The target was a VapC toxin family PIN domain ribonuclease from Acidobacteriota.

Target sequence: MSKWVLDSSAILAALQGEPGAERVEAVIGNSQASAVNIAEVFTKLAEAGQLNKHVLDDFYSLGIEIIDFDTDQARKTAELRPVTKHLGLSLGDRSCLALAMLTKATAVTADGAWKKITFCKVDVIR

Starting minibinder: MSEEEEEIREALEYLKAQIKILARRIVERIESGDSEVTEESIEIGLRILRILIRRFRRLERELEER

Predicted complex (target, then binder):
């Protein structure tokens, strides 16, 4: 079972060579990500004119286990809203955290606001 | 050879194969003349290739230190 769950900012940091990319690279081969976060990553690539079938094939070679978003995750994602409202976390952010909690994994992010999270393990890459 | 060392060697062989496949695909795209192959999309492919290579080198060092 994968020990890390990557949010979209962590994946994008690796793809774009942002600060902290090397920390994501170290765990990416033993990681998972919610399909919601993958949609966010692909959306950013599409906005930049970078999304096509070739790039998708390349992305899949990274070996990130993409996890379908199910009703258990939907419930957990919703339950996280009250305790994360003050941090401004999006649906995608809460989807990542929900998956990490359900799989007892460490959530990996580039967003410093996650340092305040105490209900699961979080690795802030920068 | 320990079970952990065997897992590293298996990961190295997997990564080596993936690196070869991806590098070949990138070259083929450049040579194809396909109008959908943009500089931007090639750049993302190259960044992913770099990630695979860095993982390979990291595991290589781990094995050598054992």
């Amino acid at each position: 079972m994968s020990k890390w769950v990557l949010d979209s900012s962590a994946i994008l940091a690796a793809l774009q060579g942002e600060p902290g990319a090397e920390r994501v690279e170290a765990v990416i081969g033993n990681s998972q990500a919610s399909a919601v976060n993958i949609a966010e990553v692909f959306t950013k690539l599409a906005e930049a004119g970078q999304l096509n079938k070739h790039v998708l094939d390349d992305f899949y070679s990274l070996g990130i286990e993409i996890i379908d978003f199910d009703t258990d995750q939907a419930r957990k994602t919703a339950e996280l809203r009250p305790v994360t409202k003050h941090l401004g976390l999006s649906l995608g952010d809460r989807s990542c955290l929900a998956l990490a909690m359900l799989t007892k994994a460490t959530a990996v992010t580039a967003d410093g606001a996650w340092k305040k999270i105490t209900f699961c393990k979080v690795d802030v890459i920068r | 050879m320990s079970e952990e060392e065997e897992e590293i060697r298996e990961a190295l062989e997997y990564l080596k194969a993936q690196i070869k496949i991806l590098a070949r695909r990138i070259v083929e795209r450049i040579e194809s003349g396909d109008s959908e192959v943009t500089e931007e999309s090639i750049e993302i492919g190259l960044r992913i290739l770099r990630i695979l290579i860095r993982r390979f080198r990291r595991l290589e060092r781990e094995l050598e230190e054992r």

All structures and effects here were computed, not measured in experiments.

The first candidate swapped binder Gly45 to Ala and Arg55 to Ile. Gly45 had grazed target Asp58, while Arg55 had rested on target Ile28 and hydrogen-bonded to the Leu62 backbone. Predicted binding was essentially unchanged, so the starting design remained the parent sequence. Ile55 only brushed the target, and hydrogen bonds gained elsewhere may have offset those lost.

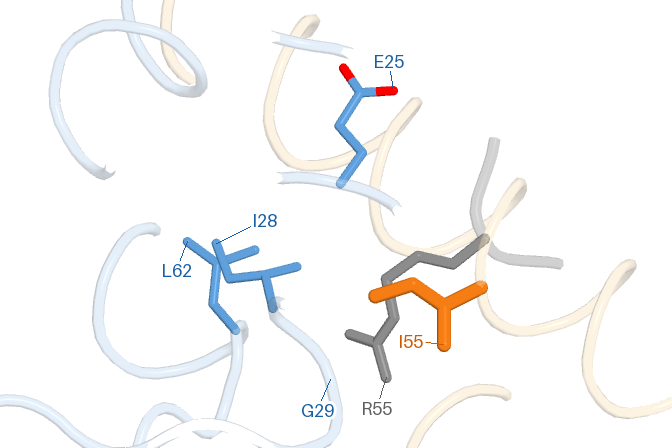
Arg55 to Ile, old side chain gray and new orange, with target Ile28, Gly29 and Leu62 in blue. The close-ups each come from a single predicted structure, whose polar contacts are dashed; some don't hold up in repeat predictions, and the text doesn't count them.

Next came Arg47 to Asn, Ile48 to Arg, Ile51 to Phe and Arg54 to Ile. These second-helix residues had covered target Ala14, Leu15, Gln16, Glu25, Asp58 and Leu62. Predicted binding was far weaker. No reliable pose emerged, though putting a charge against the target's leucines was one plausible cause.

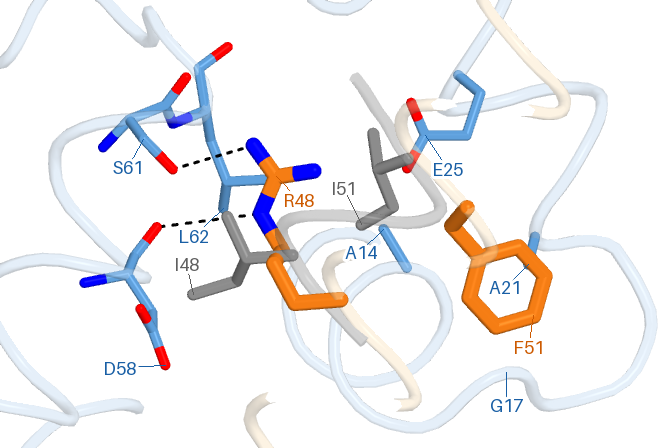
Ile48 to Arg and Ile51 to Phe, near target Glu25, Asp58 and Leu62.

Another candidate combined Leu22 to His, Ile44 to Asn, Gly45 to Arg and Arg47 to Ser, where the binder had met target Asp58, Gln50, Leu15 and Gln16. The result was much weaker predicted binding. The binder could not be placed with confidence, so lost hydrophobic contact and crowding were only guesses.

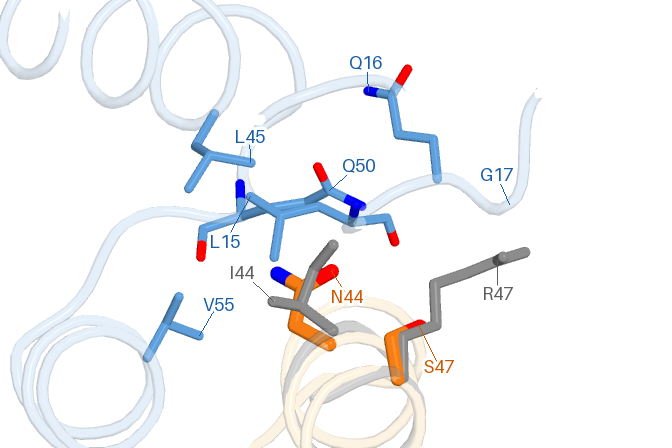
Ile44 to Asn and Arg47 to Ser, overlaid on the parent's pose near target Leu15, Gln16 and Gln50.

Ser41 to Val and Arg58 to Gln followed, both in the second helix. The serine had skimmed target Gln50, Asn52 and Val55, and the arginine had leaned on target Ala26. Predicted binding grew stronger, and this became the parent sequence. Val41 settled against target Val55, and the binder's loop reached target His54. Gln58 held no lasting contact, suggesting that the nonpolar valine pairing helped, although neither swap was tested alone.

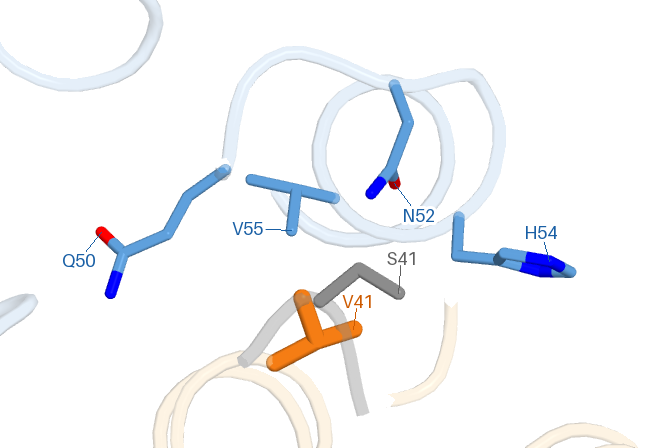
Ser41 to Val, beside target Gln50, Asn52 and Val55.

The next swaps were Gln18 to Lys, Ile48 to Val and Arg54 to Ile. Gln18, in the first helix, had grazed target Ser61; Ile48 had touched target Leu15, Asp58 and Leu62; Arg54 had formed a salt bridge with target Glu25. Predicted binding was stronger, and all three were carried forward. Lys18 hydrogen-bonded to the target's Ser61 backbone, Val48 kept target Asp58 and Leu62, and Ile54 lay against Glu25. Lysine's long reach to the backbone may have contributed.

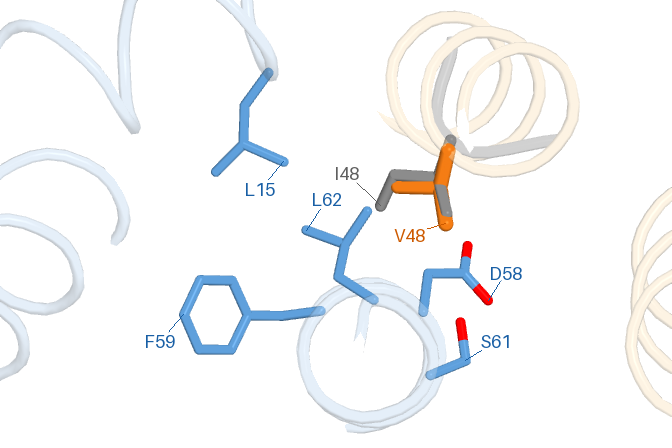
Ile48 to Val, with target Leu15, Asp58 and Leu62.

Arg25 to Tyr was then paired with Arg55 to Gln. Arg25 had made a salt bridge with target Asp58, and Arg55 had contacted target Gly29 and the Leu62 backbone. Predicted binding held level, and the parent stayed. Gln55 preserved both contacts while Tyr25 lost the bridge, which therefore seemed dispensable.

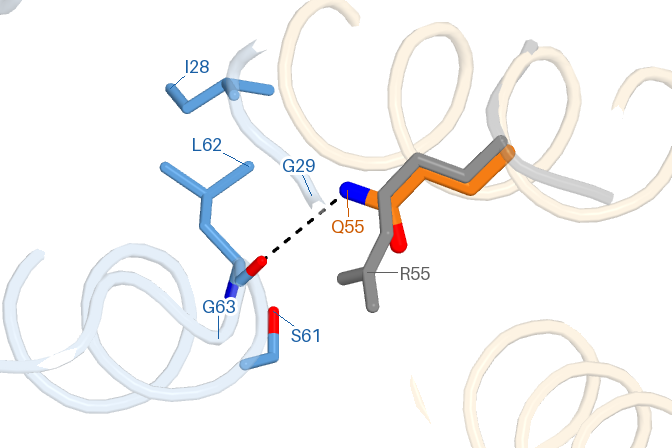
Arg55 to Gln, near target Gly29 and Leu62.

One candidate brought Lys18 to His, Val37 to Thr, Arg55 to His and Gln58 to Tyr. Val37, in the loop, had rested on target His54, and the others had hydrogen-bonded to the target backbone at Ser61, Leu62 and Ala26. Predicted binding weakened. Those bonds all vanished and Thr37 scarcely reached His54, losses that probably outweighed the contacts gained elsewhere.

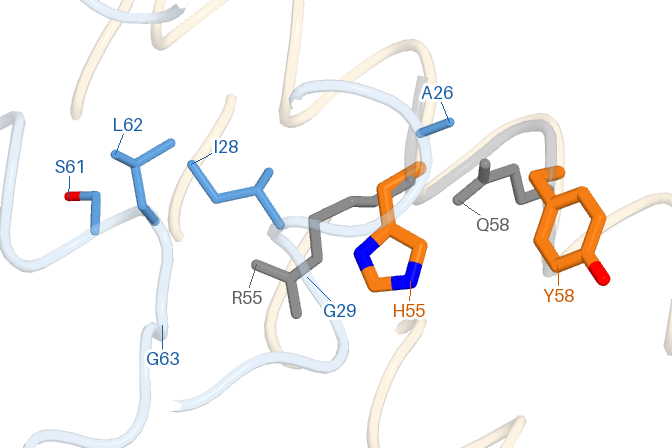
Arg55 to His and Gln58 to Tyr, with target Ala26, Gly29 and Leu62.

In the first helix, Leu22 went to Lys and Arg29 to Leu. Leu22 had brushed target Asp58 and Ser61, whereas Arg29 had hydrogen-bonded to target His54 and paired with Asp58. This gave weaker predicted binding. Leu29 still touched His54 but could not make those polar bonds, and a new salt bridge from Lys22 to target Asp58 apparently did not compensate.

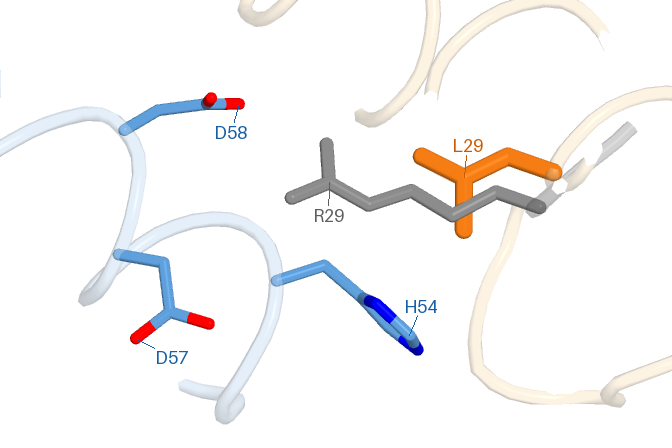
Arg29 to Leu, facing target His54, Asp57 and Asp58.

Then came Tyr14 to His, Glu31 to Gly, Gly45 to Ala and Arg55 to Ile. The first two positions had lacked stable contacts, Gly45 had grazed target Asp58, and Arg55 had met target Gly29 and the Leu62 backbone. Predicted binding came out stronger, making this the parent sequence. Ile55 lay against target Ile28 and Gly29, a plausible hydrophobic gain. The swaps at 45 and 55 had been neutral together earlier, so the altered parent or the accompanying swaps probably mattered.

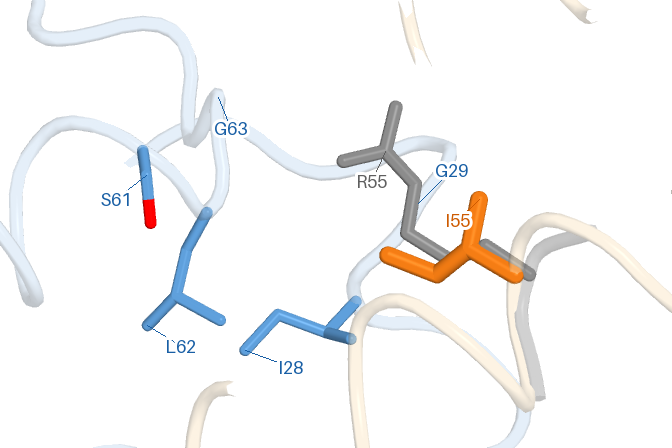
Arg55 to Ile, beside target Ile28, Gly29 and Leu62.

Glu36 to Gln came with Arg47 to Glu. Glu36 had rested on target Asn52, while Arg47 had engaged the target's Ala14 backbone, Gln16, Gly17 and Glu25. Predicted binding became far weaker. There was no trustworthy pose, but a negative charge replacing a salt bridge to target Glu25 could have been repelled.

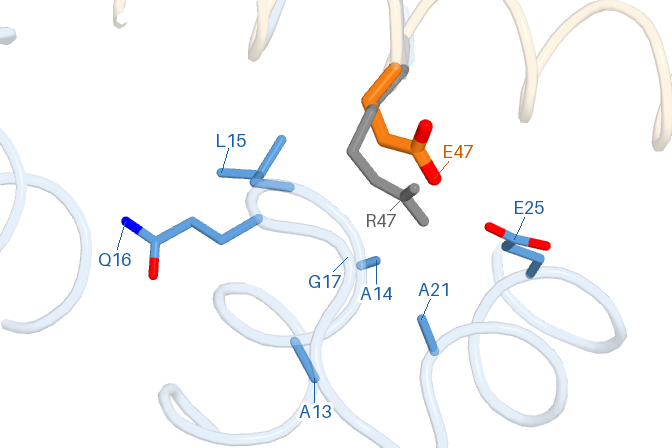
Arg47 to Glu, overlaid on the parent's pose near target Gln16, Gly17 and Glu25.

The following candidate carried Glu36 to Lys, Val48 to Ile, Ile54 to Leu and Gln58 to Tyr. The old residues had touched target Asn52, Asp58, Leu62, Glu25 and Ala26. Predicted binding was weaker than the parent's. Ile48 added contact with target Leu15, but Tyr58 lost the hydrogen bond to target Ala26 and binder Ile44 left target Val55, either of which might have hurt.

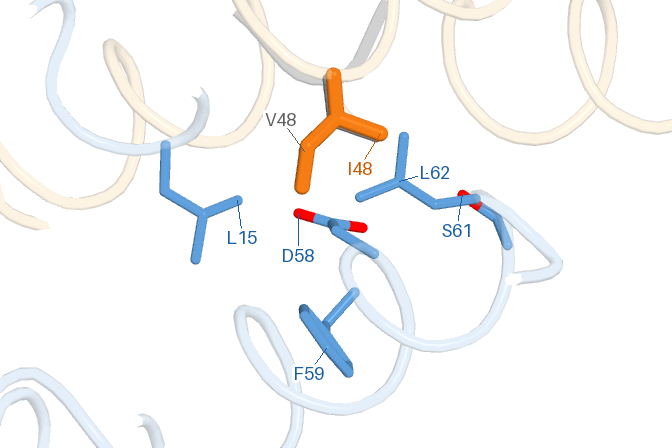
Val48 to Ile, near target Leu15, Asp58 and Leu62.

Phe56 to Tyr and Glu65 to Ala altered second-helix positions without lasting target contacts. Predicted binding hardly moved, and neither was kept. The new residues also stayed off the interface, which likely explained the result.

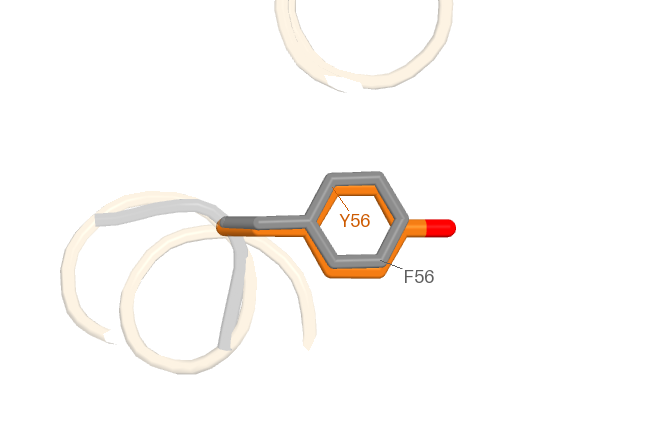
Phe56 to Tyr, with no target residue close enough to draw.

Lys18 to Glu, Arg25 to Lys and Ile55 to Thr came together. On the target, Lys18 had held Ser61, Arg25 had paired with Asp57 and Asp58, and Ile55 had covered Ile28 and Gly29. Predicted binding was about the same, leaving the parent in place. Each position lost some contact, perhaps balanced by gains at binder Glu36, Ile44 and Arg47.

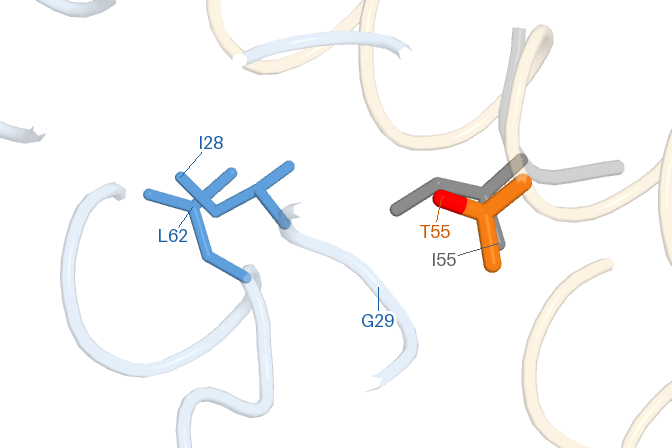
Ile55 to Thr, with target Ile28, Gly29 and Leu62.

Another set was Arg25 to Asn, Val41 to Ile and Leu52 to Ala. Arg25 had bridged the two target aspartates, Val41 had met target Val55, and Leu52 had skimmed target Ser61 and Leu62. Weaker predicted binding followed. Ile41 added target Gln50, but the shorter Asn25 and Ala52 lost touch with the target, possibly the greater effect.

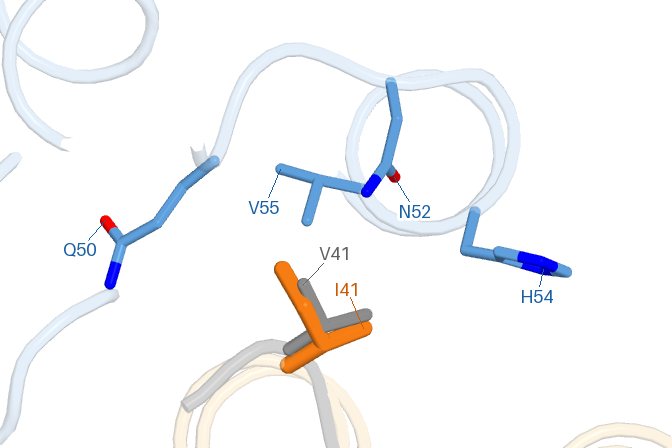
Val41 to Ile, beside target Gln50 and Val55.

In the binder's loop, Asp34 went to Ile, Glu36 to Pro and Val37 to Ile. Asp34 and Val37 had held target His54, and Glu36 had touched target Asn52. Predicted binding turned weaker. All three positions lost those contacts, with Ile37 merely brushing target Gly49. Proline may have reshaped the loop, and isoleucine could not replace aspartate's hydrogen bond.

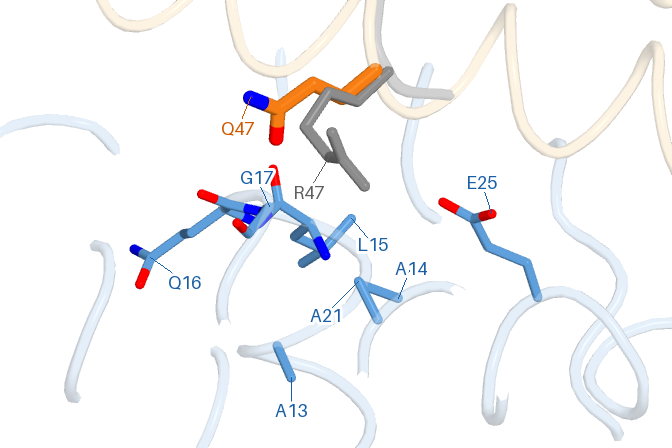
Arg47 to Gln, overlaid on the parent's pose near target Gln16, Gly17 and Glu25.

That loop candidate had been preceded by Glu36 to Met with Arg47 to Gln, made from the same parent sequence, in which Glu36 had touched target Asn52 and Arg47 had engaged target Ala14, Gln16, Gly17 and Glu25. For this pair, predicted binding was far weaker. No dependable pose was found. Every candidate replacing Arg47 had fared this way, suggesting that it was an anchor, though it was never swapped alone.

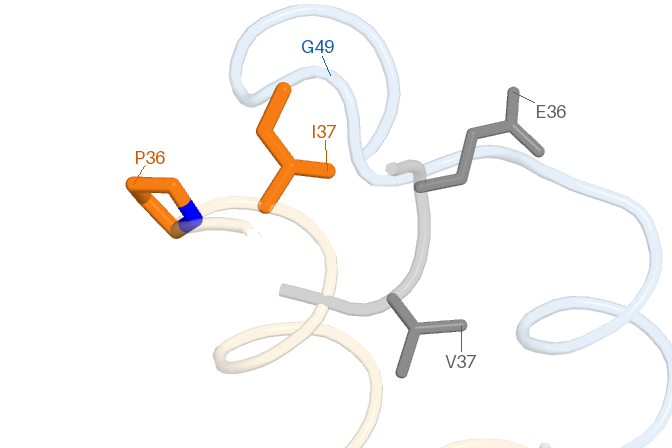
Glu36 to Pro and Val37 to Ile, near target Gly49, with the parent overlaid on the new pose.

A further candidate combined Glu7 to Arg, Arg25 to Lys, Arg50 to Lys and Arg57 to Gly. Only Arg25, paired with target Asp57 and Asp58, and Arg50, paired with target Glu25, had held steady contacts. Predicted binding was stronger, and the swaps were kept. Lys50 retained its salt bridge, Lys25 only grazed Asp57, and binder Glu36 and Arg47 gained hydrogen bonds to target Asn52 and Leu15. Those bonds had also appeared in candidates that were not kept, so the contacts did not fully explain the gain.

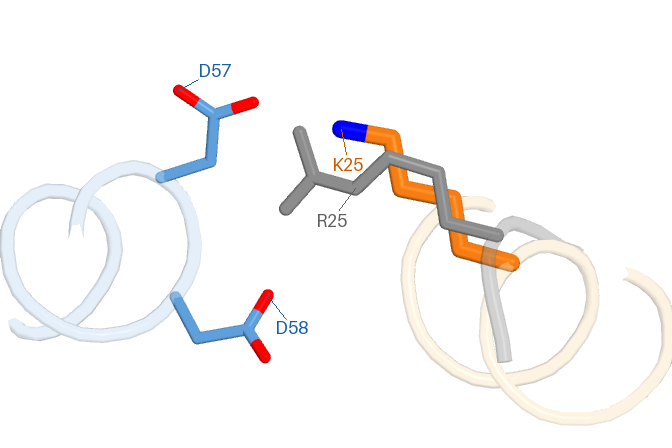
Arg25 to Lys, facing target Asp57 and Asp58.

That candidate was the best overall, with far stronger predicted binding than the start: MSEEEERIREALEHLKAKIKILARKIVERIGSGDSEVTEEVIEIALRVLKILIIIFGQLERELEER

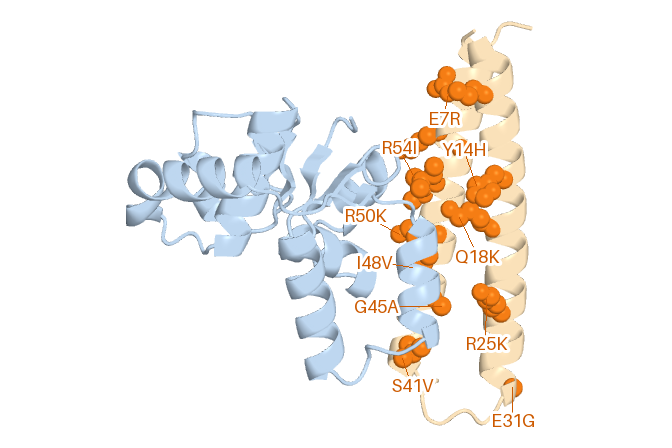
The final complex, target pale blue and binder pale orange, with side chains changed from the start as orange spheres.

The predictions favored a nonpolar face on the binder's second helix: valines at 41 and 48, Leu52, and isoleucines at 44, 51, 54 and 55, spread over target Val55, Leu15, Leu62, Glu25 and Gly29. Around it they favored long, basic side chains, above all Arg47 by target Leu15 to Gly17 and Arg29 by target His54 and Asp58, with Lys18 reaching target Ser61 and Lys50 target Glu25. They also favored keeping binder Asp34, Glu36 and Val37 against target Asn52 and His54, and Gln58 at the target's Ala26 backbone. Binder positions 25 and 55 were more tolerant. Although swaps always came in groups, the predictions argued against replacing Arg47 or Arg29, putting charged or polar residues at 44 and 48, placing tyrosine at 58, or remodelling the loop with proline and isoleucines.